The target is a MafI family immunity protein from Nocardioides sp., or possibly one domain of it. The site is a largely helical surface, with adjoining loops, where acidic side chains lie among hydrophobic ones. The binder is an antibody Fv. None of these designs has been made or tested, so every structure and outcome is a prediction.

Target sequence: MNAYLLECVGFFEEVRGMVPAIDLADARSLLDHGEPAEGVSILAWVLAEQGITITNEMAAKVRRLTAELIDPQDLPAQFRV

Starting heavy and light chains: VH: EVQLVQSGAEVKKPGESLNISCKASGYTFTDDLIAWVRQLPGKGLEWMGIIDPEYSETRYSPSFQGQVTISADKSISTAYLQWRSLKASDSAVYYCARRGLEPGSFDLWGRGTLVTVSS VL: QSVLTQPPSVSGAPGQRVTISCAGSSSNIGAGFSVYWYQQLPGTAPKLLIYGNNKRPSGVPDRFSGSKSGTSASLAITGLQAEDEADYYCQSRDKYGPASTVFGTGTKVTVL

Computed backbone of the complex, before any changes:
């Protein structure tokens, strides 16, 4: 397992427990099947929709992990700064 | 053999209740979400809602919230779609579909249950 | 609660190429979410045809291909055959609602 994938899985584990499991299912499937950047993007939208407080550290991590696939303007506002 | 087996066709009258079923076999039922999809005669696919069978957590399309109830019984690997009071406009084919193994897709579908509601 | 817009019908002769557009918005395809395609043969359940924008499940011939750009997606069928006559639906995720699903309006492919 490469270091990038380990970081994406690590972020998933940080988010697990903050929202119901049904809300994480698509992100988990994407992480497990070679689409980690899209999986992380879904986690960001789930957190934003459910009003979870986003730290600057989480926002920077999400921007970094999705940078090669997802334009920052496609992330929730809390993650763009 | 991995499949979703749906209950048979139903002919009902307006105001009657209905419970149709979707039984999973050949995979671990609680590993993946089950969605329900309506197809009105001659029309496209409409997502109705989805259930996590492990925890019985549900999410509904806004168009179907309060109109139907989705549930599951994991002891018999079965998901359900239920109406308390059918309307003629509920006449349609109803599909169940698994969301999971091909990431983000509906990769396994039941054959559909035809529901006909007429006076 | 967006919808993905598809042409109602397309047609082609055997051996030709047809394409089916799937017009989304910033809340779905434009938010970076993958696009999925389903084939529904007459009188049957839908079947997964394309996942992850452009990937084919086992058993789907390579004459089916998908692509995504901006807020839109496209399915191409090359070498059109009589058995390709079916309804085709795109599908994506909405950026709101953790299990939200948006289907396309559907396209009937007719083989001339």
């Amino acid at each position: 397992m490469n270091a990038y994938l380990l970081e994406c899985v690590g972020f998933f584990e940080e988010v697990r427990g903050m929202v119901p499991a049904i809300d994480l299912a698509d992100a988990r499937s994407l992480l497990d099947h070679g689409e980690p950047a899209e999986g992380v993007s879904i986690l960001a939208w789930v957190l934003a929709e459910q009003g979870i407080t986003i730290t600057n550290e989480m926002a920077a991590k999400v921007r970094r992990l999705t940078a090669e696939l997802i334009d920052p303007q496609d992330l929730p506002a809390q993650f763009r700064v | 053999e991995v499949q979703l087996v749906q209950s048979g066709a139903e002919v009902k009258k307006p105001g009657e209740s209905l419970n149709i079923s979707c039984k999973a076999s050949g995979y671990t039922f609680t590993d993946d979400l089950i969605a329900w999809v309506r197809q009105l005669p001659g029309k496209g696919l409409e997502w109705m809602g989805i259930i996590d069978p492990e925890y019985s957590e549900t999410r509904y399309s806004p168009s179907f919230q309060g109109q139907v109830t989705i549930s599951a019984d994991k002891s018999i690997s079965t998901a359900y779609l239920q109406w308390r009071s059918l309307k003629a406009s509920d006449s349609a084919v109803y599909y169940c579909a698994r969301r999971g193994l091909e990431p983000g897709s509906f990769d396994l579908w039941g054959r559909g249950t035809l529901v006909t509601v007429s006076s | 609660q967006s919808v993905l817009t598809q042409p109602p019908s397309v047609s082609g002769a055997p051996g030709q190429r047809v394409t089916i557009s799937c017009a989304g918005s910033s809340s779905n395809i434009g938010a970076g979410f993958s696009v999925y395609w389903y084939q529904q043969l007459p009188g049957t359940a839908p079947k997964l045809l394309i996942y992850g924008n452009n990937k084919r499940p086992s058993g789907v011939p390579d004459r089916f291909s998908g692509s995504k750009s901006g807020t839109s997606a496209s399915l191409a069928i090359t070498g059109l055959q009589a058995e390709d006559e079916a309804d085709y639906y795109c599908q994506s995720r909405d950026k709101y609602g953790p299990a939200s699903t948006v289907f396309g309006t559907g396209t009937k492919v007719t083989v001339l």

Numbering runs sequentially along each chain. Binder residues are marked heavy or light, and unmarked residues belong to the target. Each variant is built on and compared with the reference, the best design so far.

What happens with heavy Asp52→Tyr + light Gly97→Ser? The variant ranks better and becomes the reference. In CDR-H2, the aspartate packed against Ile22, while the tyrosine also covers Ala21, plausibly a better match for these nonpolar residues. Heavy Glu57 gains contacts with Pro20 and Ala21, though heavy Leu33 leaves Ile22. In CDR-L3, light position 97 loses its backbone hydrogen bond to Glu49.

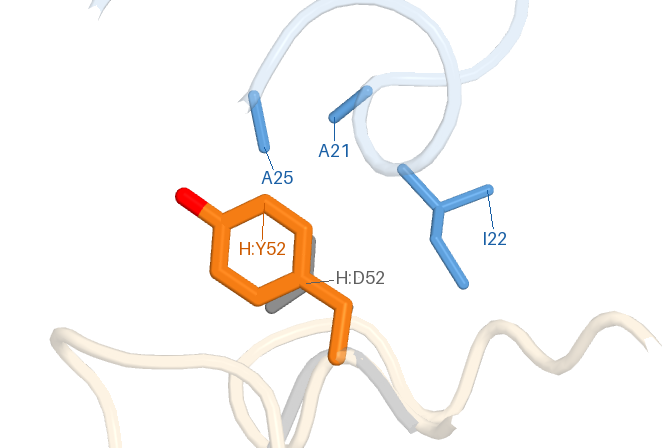
Heavy Asp52→Tyr beside Ala21, Ile22 and Ala25, with the old side chain gray, the new one orange and target residues blue. Here and below, any dashes link polar atoms that lie close in one sampled model; the text goes by what most predictions agree on, which may be fewer bonds.

How does heavy Leu101→Ser + heavy Pro103→Gly fare in CDR-H3? The modelled interface improves, and both changes are kept. The leucine's backbone bonded to Ser29 and His33, whereas the serine only grazes Ser29. The glycine trades proline's packing on Ser29, Leu30 and His33 for a backbone hydrogen bond to Ser29. Glycine's flexibility and free backbone NH may help the loop settle against the helix.

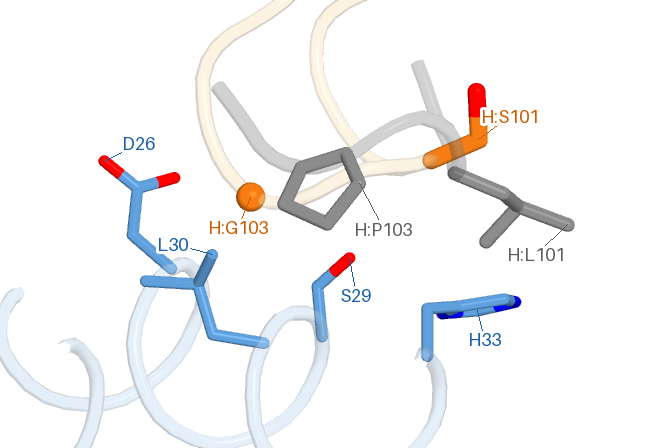
Heavy Leu101→Ser + heavy Pro103→Gly near Ser29, Leu30 and His33.

What comes of heavy Ile51→Arg + heavy Tyr52→Phe? The ranking is about level, so the reference stays. Heavy position 51 hardly reaches Ile22 with either side chain. Phenylalanine packs on Ala21 and Ile22 as tyrosine does, suggesting that the hydroxyl is dispensable.

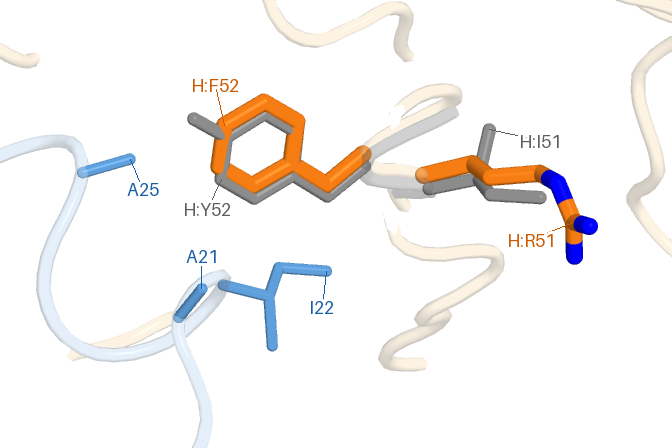
Heavy Ile51→Arg + heavy Tyr52→Phe near Ala21, Ile22 and Ala25.

And heavy Ile51→Leu + light Ser34→Arg? Computed binding goes down. Heavy position 51 remains marginal. In CDR-L1, the serine hydrogen-bonded to Glu38 through both backbone and side chain, and arginine replaces this with packing and salt bridges to Glu35 and Glu38. Exposed charge pairs may not repay the loss of short, well-placed hydrogen bonds.

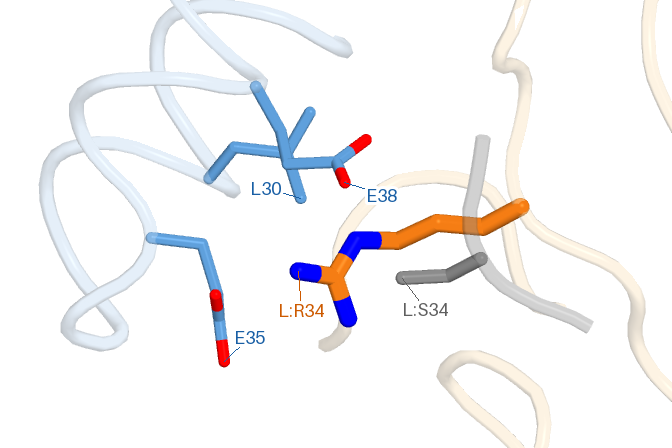
Light Ser34→Arg near Leu30, Glu35 and Glu38.

What does heavy Glu57→Gln + heavy Glu102→Ile do? Predicted binding holds steady, and neither change is adopted. Glutamine keeps the hydrogen bonds to the backbone of Ala21 and Ile22, so these seem not to need a charge, but it packs only on Ile22. Isoleucine gives up the glutamate's backbone bond to Ser29 and packing on His33. Light Phe33 gains contact with Glu38.

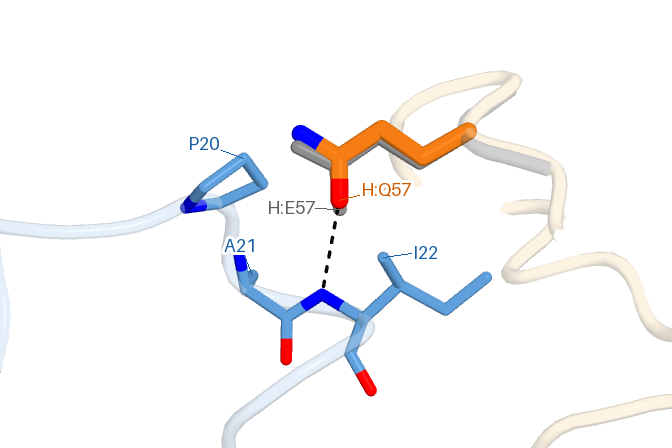
Heavy Glu57→Gln beside Pro20, Ala21 and Ile22.

Where does heavy Tyr52→Leu + heavy Arg99→Trp lead? This variant ranks worse. Leucine still packs on Ala21 and Ile22, but tryptophan finds no stable contact where arginine formed a salt bridge with Asp26. That lost pairing is the likelier cost, and new contacts elsewhere with Ile22 and Arg28 do not offset the changes.

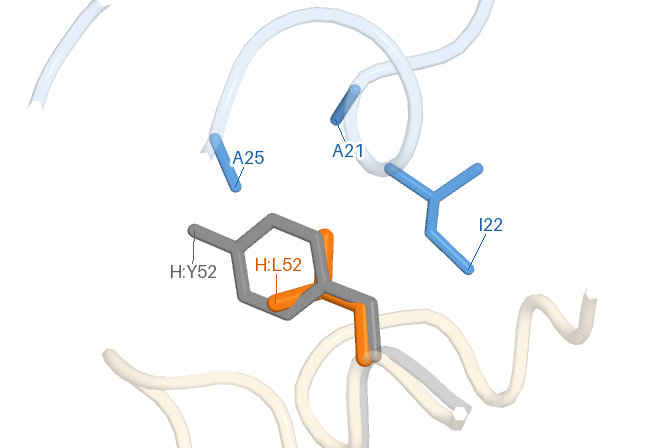
Heavy Tyr52→Leu beside Ala21, Ile22 and Ala25.

How about heavy Leu33→Trp + light Tyr96→Met? The modelled interface deteriorates, and the binder adopts a different pose. In CDR-H1, the leucine rested on Ala25, while tryptophan lies against Gly34 and bonds to the backbone of His33. Methionine loses the tyrosine's packing on Trp45. The bulky indole may not fit the original arrangement.

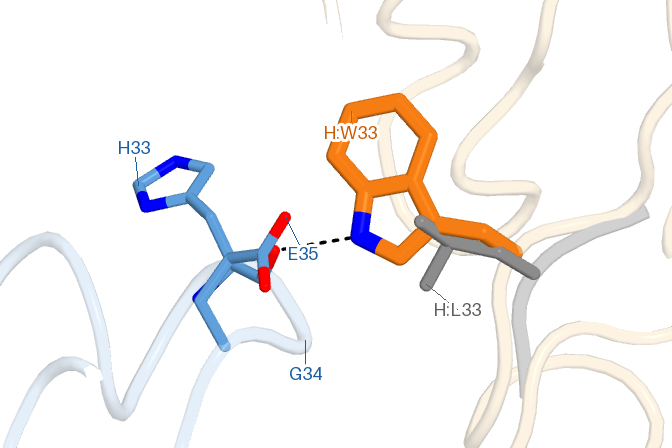
Heavy Leu33→Trp near His33, Gly34 and Glu35, with the old binder laid onto the new pose.

What follows from heavy Tyr52→Asp + heavy Gly103→Phe? Computed binding falls sharply. Restoring aspartate removes packing on Ala21, and heavy Glu57 loses its hold on that residue too. Phenylalanine keeps the backbone bond to Ser29 and adds packing on His33 and Glu35, so extra contact does not guarantee a better design.

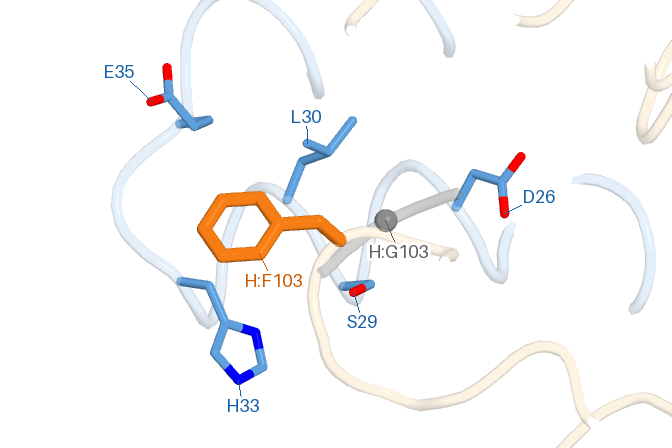
Heavy Gly103→Phe near Ser29, His33 and Glu35.

What is the effect of heavy Gly103→Ile + light Ser34→Lys? The design ranks far worse. Isoleucine packs on His33 but loses the backbone bond to Ser29, perhaps because branching restricts the loop. Lysine, like arginine, exchanges serine's hydrogen bonds for salt bridges with Glu35 and Glu38.

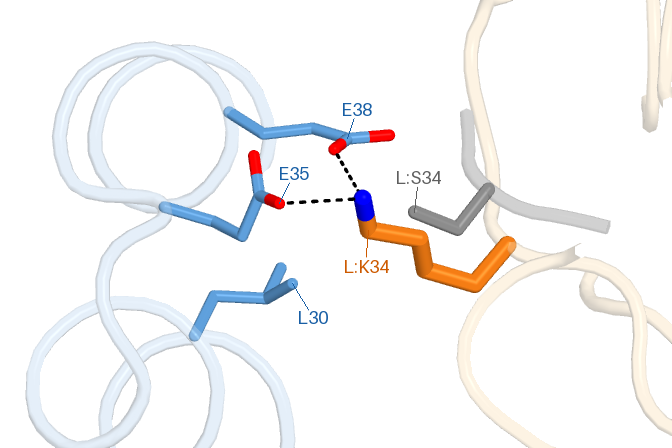
Light Ser34→Lys near Leu30, Glu35 and Glu38.

How do heavy Gly103→Phe + light Ser34→Arg behave together? The modelled interface deteriorates greatly. The ring packs on Leu30, His33 and Glu35 with the Ser29 bond intact, and arginine again bridges both glutamates in place of serine's bonds. The drop exceeds that of the earlier light Arg34 variant, hinting that bulk at heavy position 103 has its own cost.

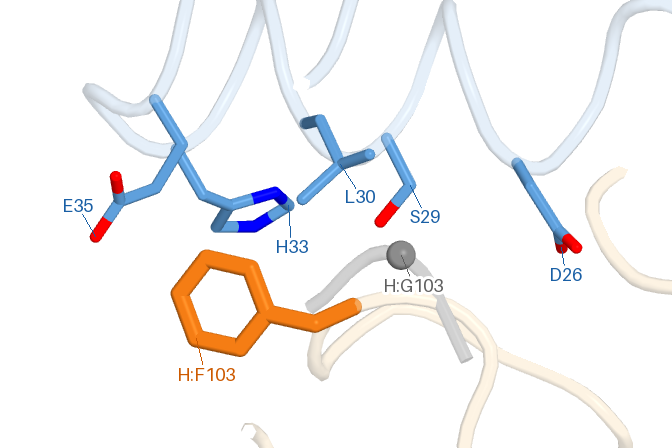
Heavy Gly103→Phe near Ser29, Leu30, His33 and Glu35.

And heavy Gly103→Phe + light Ser34→Glu? Predicted binding goes down steeply. Here phenylalanine only brushes Ser29 and His33, without glycine's backbone bond. The glutamate loses serine's bonds to Glu38 and sits near Glu35, where like charges probably repel. Light Arg93 also slips off Ile42.

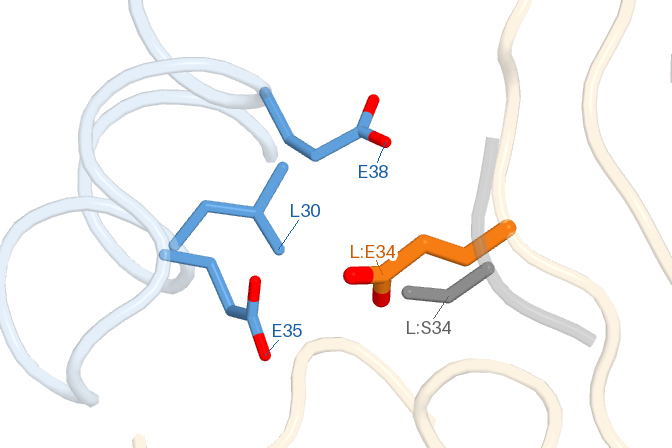
Light Ser34→Glu near Leu30, Glu35 and Glu38.

What does light Arg93→Leu + light Tyr96→Thr bring to CDR-L3? It ranks below the reference. Leucine preserves packing on Asp26 and Ile42 but cannot form arginine's salt bridge with Asp26. Threonine loses the tyrosine's contact with Trp45 and scarcely meets Glu49. Either loss could account for the result.

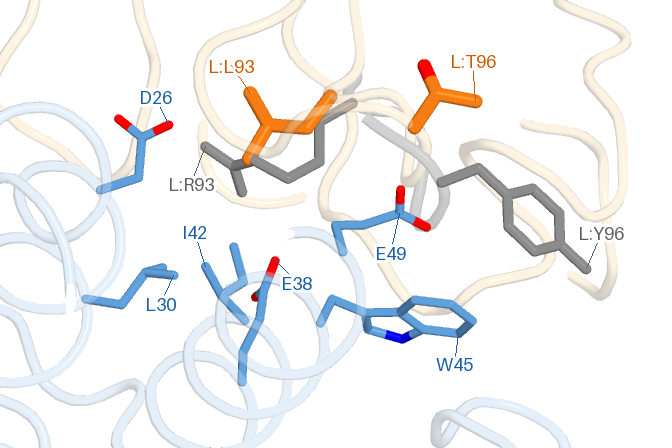
Light Arg93→Leu + light Tyr96→Thr near Asp26, Ile42, Trp45 and Glu49.

What results from heavy Glu57→Tyr + light Arg93→His? The variant ranks far worse, and no reliable pose emerges, so its contacts cannot be read. In the reference, the glutamate grips the stretch from Pro20 to Ile22 and the arginine pairs with Asp26. Disturbing both anchors may be too much.

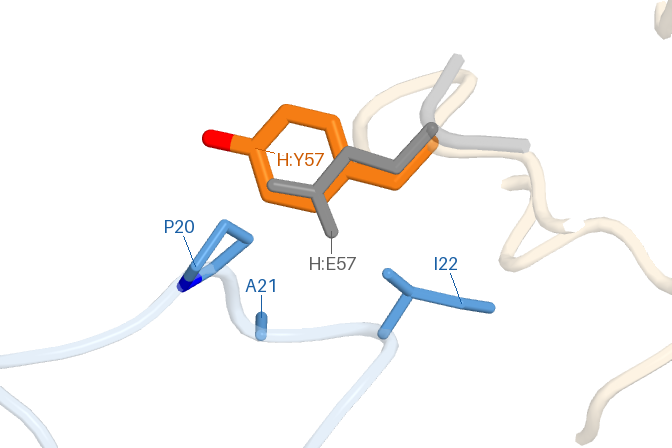
Heavy Glu57→Tyr with Pro20, Ala21 and Ile22.

How does light Ser97→Leu + light Pro98→Ile compare? Computed binding is essentially unchanged, and the reference stands. Light position 97 stays at the fringe of Glu49. Isoleucine packs on Trp45, Val46 and Glu49 as proline does and adds a backbone bond to Glu49, so this patch seems to accept either nonpolar residue.

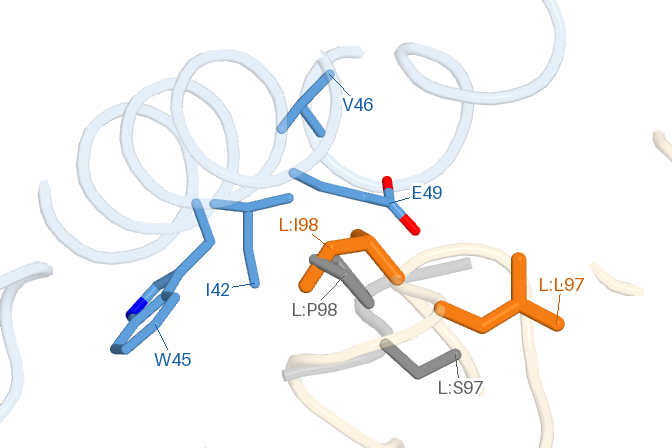
Light Ser97→Leu + light Pro98→Ile near Trp45, Val46 and Glu49.

What about heavy Tyr52→Pro + heavy Arg59→Lys? It ranks about the same and is not carried forward. Proline packs on Ile22 and Ala25 instead of Ala21 and Ile22. Lysine loses the arginine's salt bridge with Asp23 and most of its contact with Ile22. Heavy Gly103 lets go of Ser29, but heavy Asp32 gains hydrogen bonds to Ser29 and His33, which may compensate.

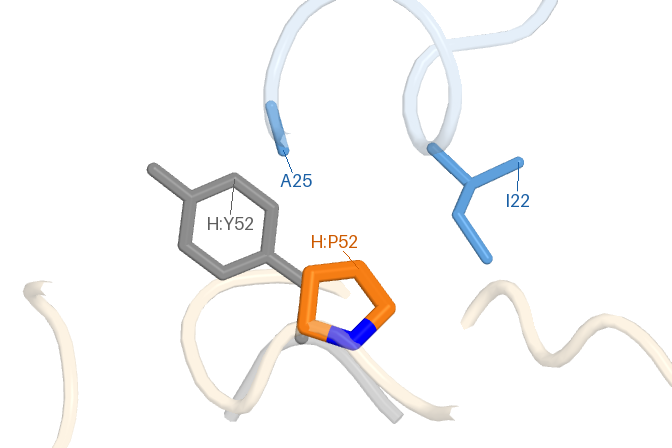
Heavy Tyr52→Pro near Ile22 and Ala25, with the old binder laid onto the new pose.

What happens with heavy Gly100→Ala + heavy Glu102→Ile? Computed binding goes up, and this becomes the reference. Alanine keeps the backbone bond to Ser29 and adds packing on Ala25. Isoleucine again gives up the glutamate's close contacts with Ser29 and His33. Since it appeared earlier in a neutral variant, the alanine's methyl is a plausible source of the gain, though it is never tried alone.

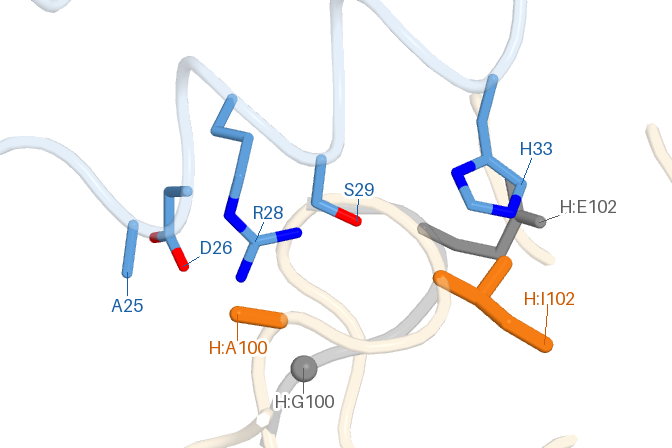
Heavy Gly100→Ala + heavy Glu102→Ile near Ala25, Ser29 and His33.

How does light Gly32→Met + light Ser34→Lys fare? The modelled interface deteriorates markedly. Methionine, like glycine, only skims the target. Lysine again swaps serine's hydrogen bonds for salt bridges, while light Lys55 loses its own bridge to Glu35, possibly through competition. Heavy Ala100 also loses contact with Ala25 and Ser29.

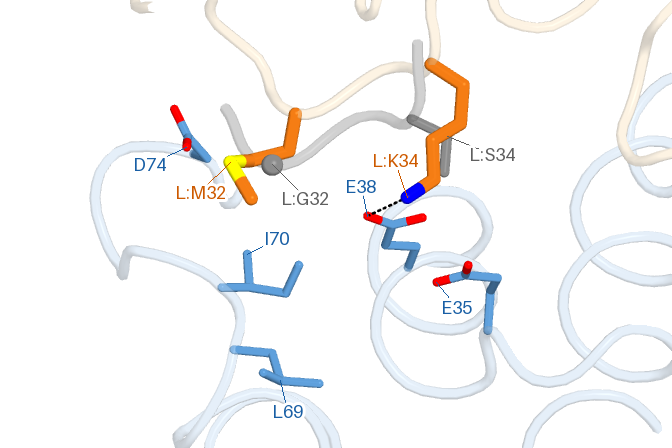
Light Gly32→Met + light Ser34→Lys near Glu35, Glu38 and Asp74.

The best design carries heavy Asp52→Tyr + heavy Gly100→Ala + heavy Leu101→Ser + heavy Glu102→Ile + heavy Pro103→Gly + light Gly97→Ser. It ranks far better than the start, with a confidently predicted interface.

Final sequences: VH: EVQLVQSGAEVKKPGESLNISCKASGYTFTDDLIAWVRQLPGKGLEWMGIIYPEYSETRYSPSFQGQVTISADKSISTAYLQWRSLKASDSAVYYCARRASIGGSFDLWGRGTLVTVSS VL: QSVLTQPPSVSGAPGQRVTISCAGSSSNIGAGFSVYWYQQLPGTAPKLLIYGNNKRPSGVPDRFSGSKSGTSASLAITGLQAEDEADYYCQSRDKYSPASTVFGTGTKVTVL

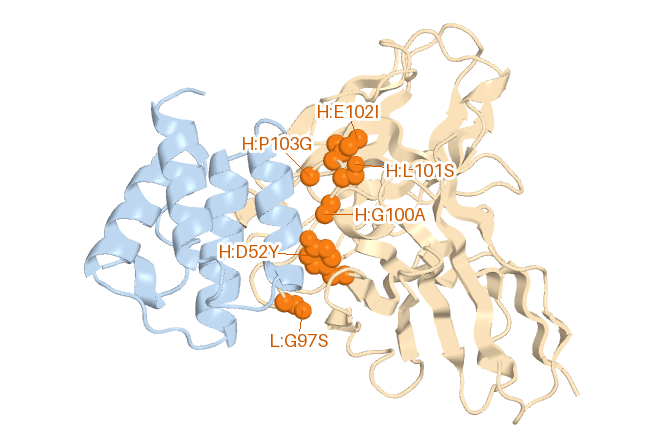
The whole final complex, with the target pale blue, the binder pale orange and side chains that differ from the start as orange spheres.

The predictions favor a binder that covers Ala21 and Ile22 with a ring or other nonpolar side chain at heavy position 52, and bonds to their backbone through heavy Glu57 or glutamine. Along Ala25, Ser29 and His33, they favor small residues with accessible backbones: heavy Ala100, Ser101 and Gly103. Asp26 is best met by heavy Arg99 and light Arg93, Glu35 by light Lys55, and Glu38 by the hydrogen bonds of light Ser34. Light Phe33, Tyr96 and Pro98 supply nonpolar packing over Ile42, Trp45 and Val46.

Because changes come in pairs, individual blame remains an inference. Still, the predictions argue against bulk at heavy positions 33 and 103, long charged side chains of either sign at light position 34, and losing either the arginines at Asp26 or the ring against Trp45.